User: How does a nanobody grip a site that mixes greasy side chains, charged groups and exposed backbone? The target is a PemK/MazF family toxin of a type II toxin-antitoxin system, from the Rhizobium/Agrobacterium group.

Target: MAITFSPKRGAILMCDFDMSFVEPEMRKKRQVAVISIASNNHRHGAMPGTCTIIPFSTVEPKTIDPDDIFFPLGSYWSLTVPCWARCKLITTVSHARLDLVLRNGKRHPSEFLRSEHMDEIAKGINYSLGF

Starting nanobody: QVQLQESGGGLVQAGGSLRLSCVASGRISSNNPMVWFRQAPGKERKFVAAIVRSTTYYAESVKGRFTISRDNAKNTVHLQMNSLKPEDTAVYYCHSYDSDTGDFYWGKGTQVTVSS

In silico complex, binder last:
Amino acid sequence: MAITFSPKRGAILMCDFDMSFVEPEMRKKRQVAVISIASNNHRHGAMPGTCTIIPFSTVEPKTIDPDDIFFPLGSYWSLTVPCWARCKLITTVSHARLDLVLRNGKRHPSEFLRSEHMDEIAKGINYSLGF
Amino acid sequence: QVQLQESGGGLVQAGGSLRLSCVASGRISSNNPMVWFRQAPGKERKFVAAIVRSTTYYAESVKGRFTISRDNAKNTVHLQMNSLKPEDTAVYYCHSYDSDTGDFYWGKGTQVTVSS
Repeated sequence: MAITFSPKRGAILMCDFDMSFVEPEMRKKRQVAVISIASNNHRHGAMPGTCTIIPFSTVEPKTIDPDDIFFPLGSYWSLTVPCWARCKLITTVSHARLDLVLRNGKRHPSEFLRSEHMDEIAKGINYSLGF
Repeated sequence: QVQLQESGGGLVQAGGSLRLSCVASGRISSNNPMVWFRQAPGKERKFVAAIVRSTTYYAESVKGRFTISRDNAKNTVHLQMNSLKPEDTAVYYCHSYDSDTGDFYWGKGTQVTVSS
């Protein structure tokens, strides 16, 4: 069930990529980090808005570049396996693709990335986009 | 809908070995991660080892001593624990993530006690 609130920057949420994808886009459900600012995350009344996200992947990159940020376990309960924030897969999605992270079928309030991880992601995004 | 059942825990002397197993009662794709966590009394749950497809990951404290493996035909993951230390004493939990549903599954845990 999609979120009914405006996501905040740094939130770790679940994103459904299976809806209307084209290969080699991200598939299935994956945790994502919301990276867009509040003015870009709001809903349109009762209708979903959009936000910009970075997905997490359990697949090790063939070449580890500055835009591949490793997250070891223990930092966030929402990231229970070793994974990589893939800044090169930055994308804007509808709130309709987003849900809270589930544990045994139950939704839990979102965790938020700490500032040091948000800083690493910002550097990774700049690298990916050539800024 | 997916249930995880751990087994193989028990009491062992330091330097000994144990083999933990985790059996999934539902269909879990071989592409979904299977993970072991452990929780010592009064401590937070900590990562031990993970297998994602054929790639394995280990906490630094267990590298070289523990080996994770997967038997996809039996829907089972194993944790071979060698050279056990008293610091390895904990409840060991099996964990999986289902990328089709986006849900995390946890087992009930199995106790491992390493005596000095």

Model: It has to cover nonpolar surface while giving partners to the polar groups it buries. All structures and binding effects here are computed predictions, not measurements. Numbering is sequential along each chain, without an antibody scheme.

User: What does D100Y+F104M do in the binder's CDR3?

Model: D100 forms a salt bridge with target K28, while F104 rests against target S78 and T80 and shares a backbone hydrogen bond with N104. The modelled interaction gets weaker, with no reliable binding geometry. Losing the charge pair may hurt, but either mutation could be responsible.

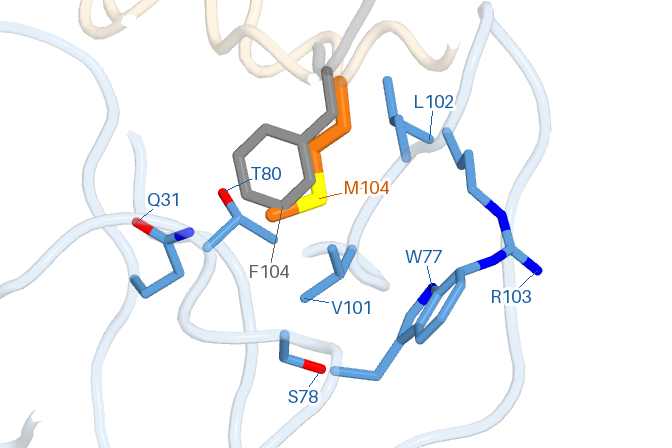
F104M near target W77, S78, T80 and V101, with the old side chain gray, the new one orange and target residues blue, as in all close-ups. Here and below, any dashes link polar atoms that lie close in one sampled model; the text goes by what most predictions agree on, which may be fewer bonds.

User: And F104Q alone?

Model: It replaces the ring against target S78 and T80 with an amide. The modelled interface deteriorates, and its placement is uncertain. A polar group probably suits this spot poorly.

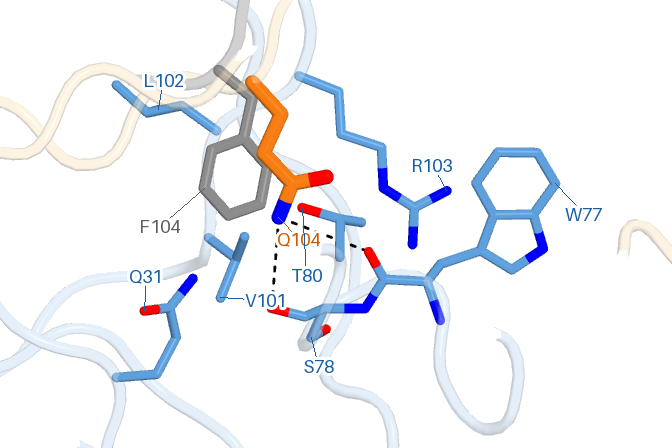
F104Q beside target W77, S78, T80 and V101.

User: What about V52F+F104Q?

Model: V52, in CDR2, touches target T58, and F104 again gives up its ring. The modelled interaction is weaker, with no dependable pose. F104Q does that by itself, so this says little about F52.

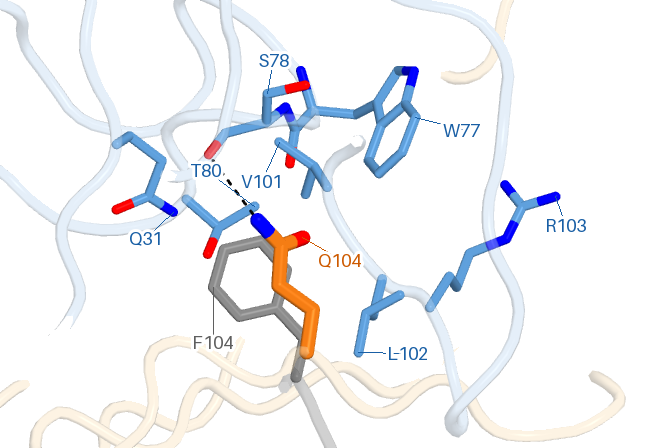
F104Q among target S78, T80, V101 and L102.

User: How does S99T fare?

Model: S99, in CDR3, lies against target K28 and bonds backbone to backbone with K29. The modelled interface deteriorates. The pose is unresolved, though threonine's branch might disturb that close pairing.

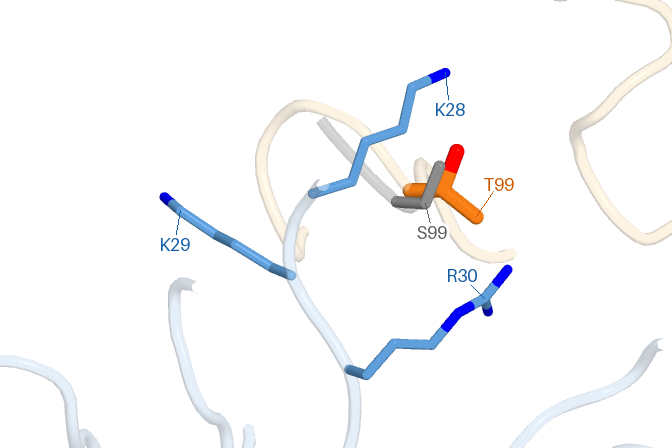
S99T, overlaid on the earlier pose, beside target K28, K29 and R30.

User: What happens with N32D+F104Q?

Model: N32, in CDR1, has no consistent target contact, whereas F104 meets target S78 and T80. The modelled interaction gets weaker and the geometry stays uncertain. The added charge does not offset F104Q, and its own effect is unknown.

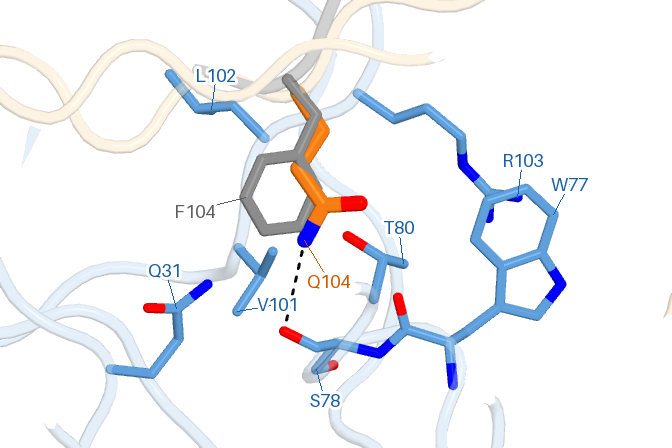
F104Q near target Q31, S78, T80 and V101.

User: What does Y57F change?

Model: It removes the hydroxyl from a CDR2 ring that leans on target P82. The modelled interface deteriorates, leaving no trustworthy pose. The hydroxyl may matter, although the starting contacts do not show why.

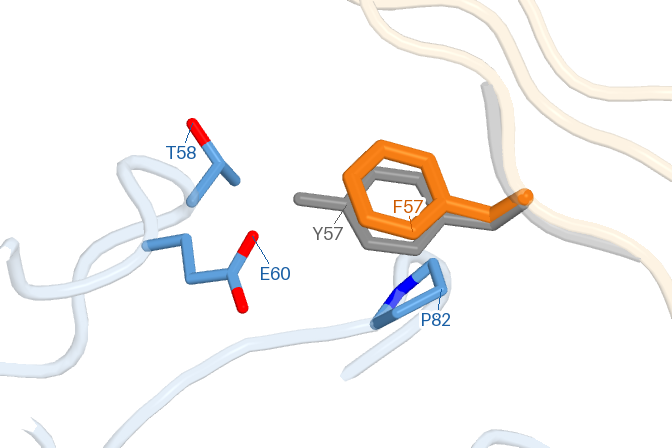
Y57F, overlaid on the earlier pose, with target T58, E60 and P82.

User: And S54G+F104K?

Model: S54, in CDR2, makes no lasting target contact, and F104 sits by target S78 and T80. The modelled interaction weakens, without a settled pose. Burying lysine's charge could be costly, as could glycine's flexibility.

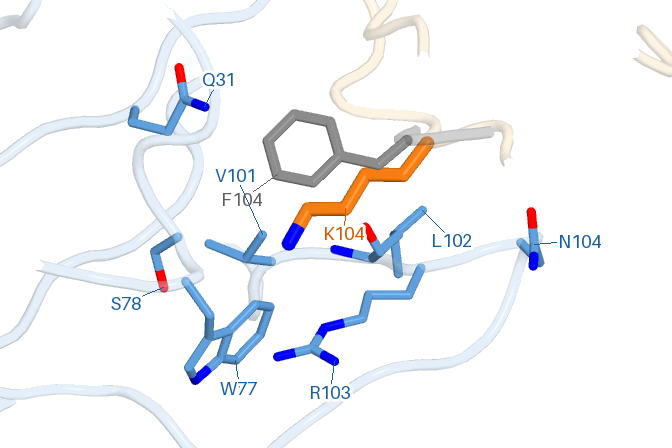
F104K, overlaid on the earlier pose, near target W77, S78, V101 and R103.

User: What about G102D+F104V?

Model: G102, in CDR3, only grazes target M14, K29 and L102, while F104 covers S78 and T80. The modelled interface deteriorates and cannot be placed reliably. Aspartate may crowd the loop, or valine may be too short.

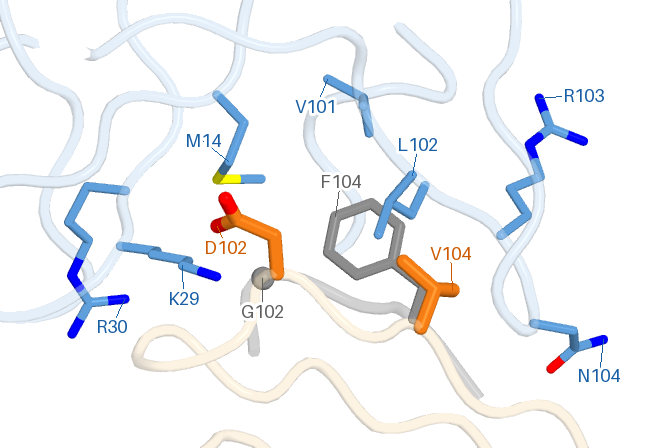
G102D+F104V, overlaid on the earlier pose, with target M14, K29, V101 and L102.

User: Does N31D matter?

Model: N31, in CDR1, has no persistent contact with the target. The modelled interaction gets weaker, again without a clear pose. The contacts offer no explanation.

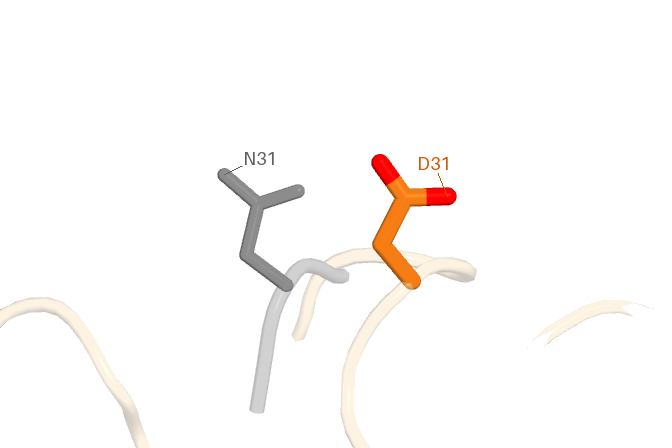
N31D, with no target residue near enough to draw.

User: How does F104L+Y105N do?

Model: F104 contacts target S78, T80 and N104, and its neighbor Y105 just brushes target N104. The modelled interface improves, making this variant the current lead. L104 nestles against target W77, S78 and V101, with backbone hydrogen bonds to both L102 and N104. N105 remains peripheral. Binder W106 now meets target R103, although binder R45 comes near that same positive charge. Leucine may let the backbones pair more fully, but this variant cannot separate the mutations.

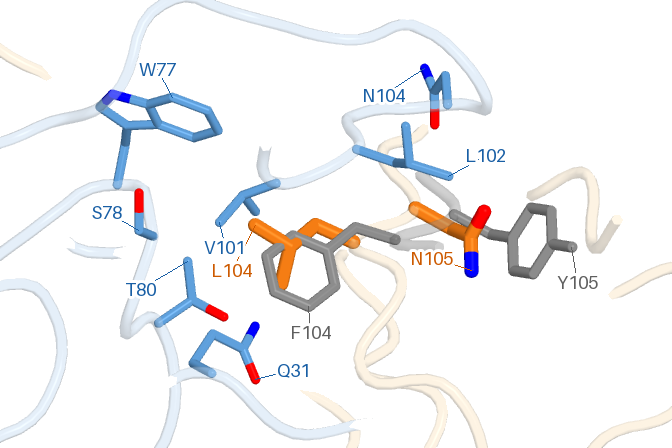
F104L+Y105N with target W77, S78, V101, L102 and N104.

User: What does Y97F do to that lead?

Model: Y97, in CDR3, now hydrogen-bonds to target Q31 and touches Q31, T58 and V81. The modelled interaction is essentially unchanged, so the lead stays. F97 lies against target M14 and Q31, and the nonpolar contact may compensate for the lost bond.

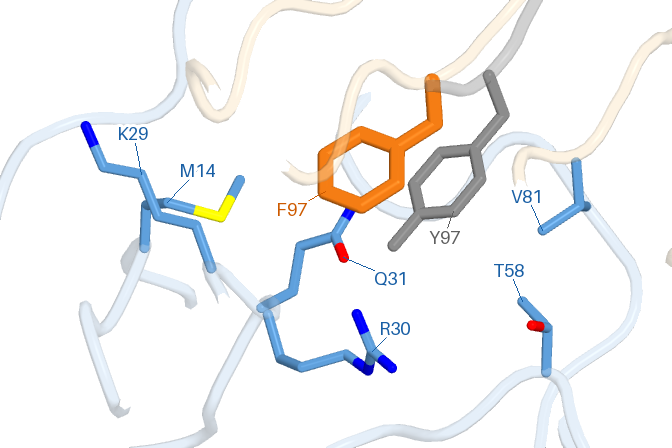
Y97F near target M14, Q31, T58 and V81.

User: And V52N?

Model: In the current lead, V52 touches target P82. The modelled interaction gets much stronger, and the mutation is carried forward. N52 keeps that contact and hydrogen-bonds to the backbone of target T58. Binder R53 also bonds to that backbone, T55 bonds to target E60, and Y57 reaches target F70. The amide seems to satisfy a backbone group that valine cannot, helping CDR2 settle.

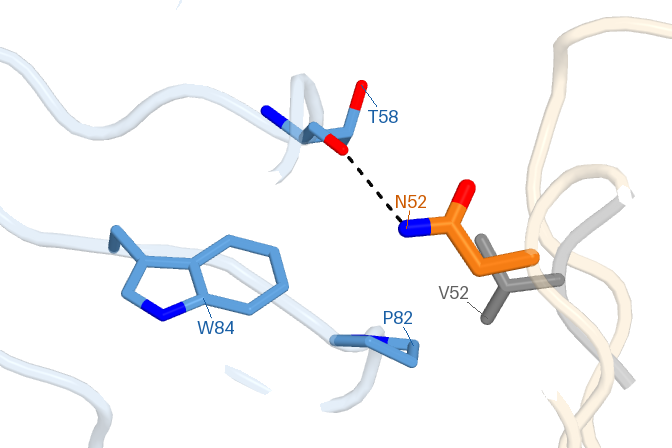
V52N beside target T58, P82 and W84.

User: What about S96Y?

Model: S96, in CDR3, skims target V81. The modelled interface deteriorates sharply. Y96 finds no stable partner, and the binder loses V35's contact with target V81, F37's with G74, and R53's bond to T58. The bulky ring probably shifts the surrounding binding face.

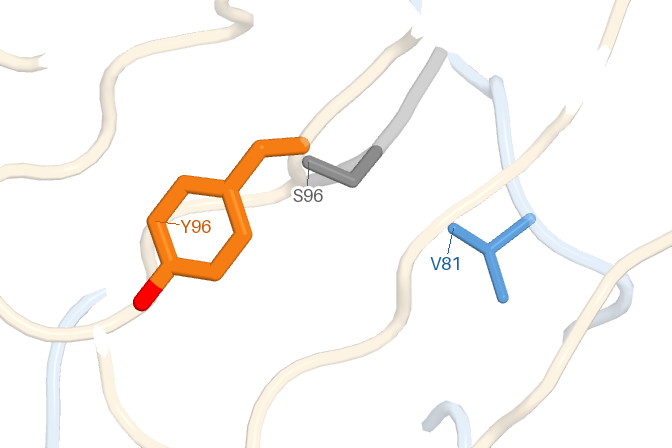
S96Y near target V81.

User: How does P33K+N105S fare?

Model: P33, in CDR1, sits against target T58 and V81, while N105 is at the fringe of target N104. The modelled interaction becomes far weaker, with no credible pose. Replacing a rigid nonpolar ring with a long charged chain is the likelier cause, though it is not isolated.

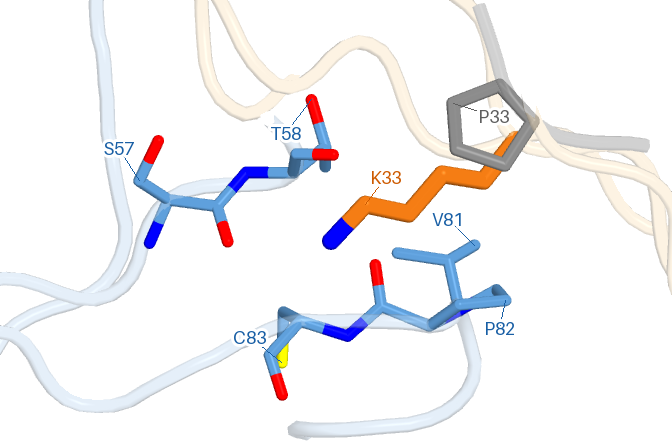
P33K, overlaid on the earlier pose, near target T58, V81 and P82.

User: What happens with S96T+Y97F?

Model: S96 lightly touches target V81. Y97, in the current lead, bonds to the backbone of target K29 and contacts Q31 and V81. The modelled interface improves, and both mutations join the lead. T96 still only skims V81, while F97 spans M14, Q31 and V81. Binder R45 takes over from L104 against target W77, and L104 replaces W106 against target R103. Threonine may steady the strand, but Y97F was neutral only in an earlier lead, so credit remains uncertain.

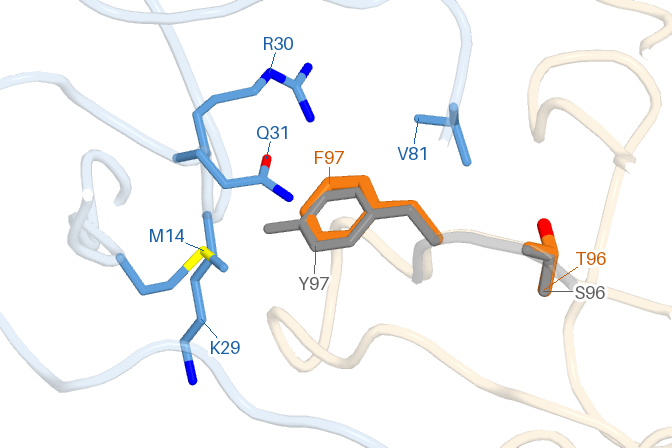
S96T+Y97F with target M14, K29, Q31 and V81.

User: And L104F, restoring the original residue?

Model: L104 contacts target S78, V101 and R103, with backbone bonds to L102 and N104. The modelled interaction gets weaker, so leucine stays. F104 touches S78, T80, V101 and L102 but loses both bonds. The contacts of binder F37, R45 and T55 with target G74, W77 and E60, respectively, also disappear. This isolates a preference for leucine here, probably because the larger ring holds the backbones apart.

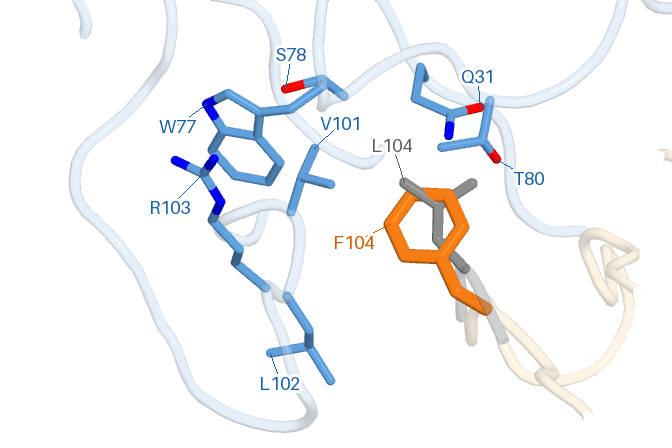
L104F among target S78, T80, V101, L102 and R103.

User: Which design comes out best, and what does this target want?

Model: The best carries V52N+S96T+Y97F+F104L+Y105N. Its modelled interaction is far stronger than the starting design's, and its interface is confidently predicted.

Final nanobody: QVQLQESGGGLVQAGGSLRLSCVASGRISSNNPMVWFRQAPGKERKFVAAINRSTTYYAESVKGRFTISRDNAKNTVHLQMNSLKPEDTAVYYCHTFDSDTGDLNWGKGTQVTVSS

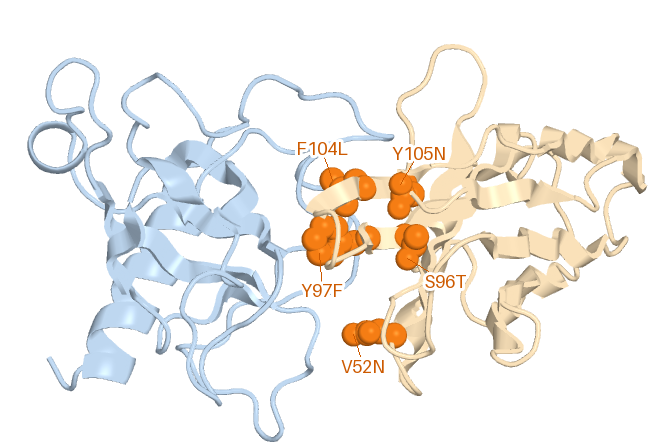
The whole final complex, with the target pale blue, the binder pale orange and side chains that differ from the start as orange spheres.

The predictions favor a binder that pairs with exposed target backbone around a nonpolar center. In CDR2, that means a small amide at binder position 52 bonding to target T58, with T55 and Y57 bonding to E60. In CDR3, they favor leucine at 104, pairing with the backbone of target L102 and N104, serine at 99 against target K29, and a small residue at 96 beside an aromatic at 97.

The best model also retains binder P33, V35, F37, F47 and A50 over the surface around target L73 and T80 to P82. Binder H95 bonds to target T80, D103 to the backbone of N104 and G105, and D100 pairs with K28, though none of these retained residues is varied alone.

The predictions disfavor tyrosine at binder position 96 and glutamine or phenylalanine at 104. S99T, Y57F and N31D are also unfavorable in the starting design, and lysine at 33 or 104 is suspect on evidence from paired mutations only.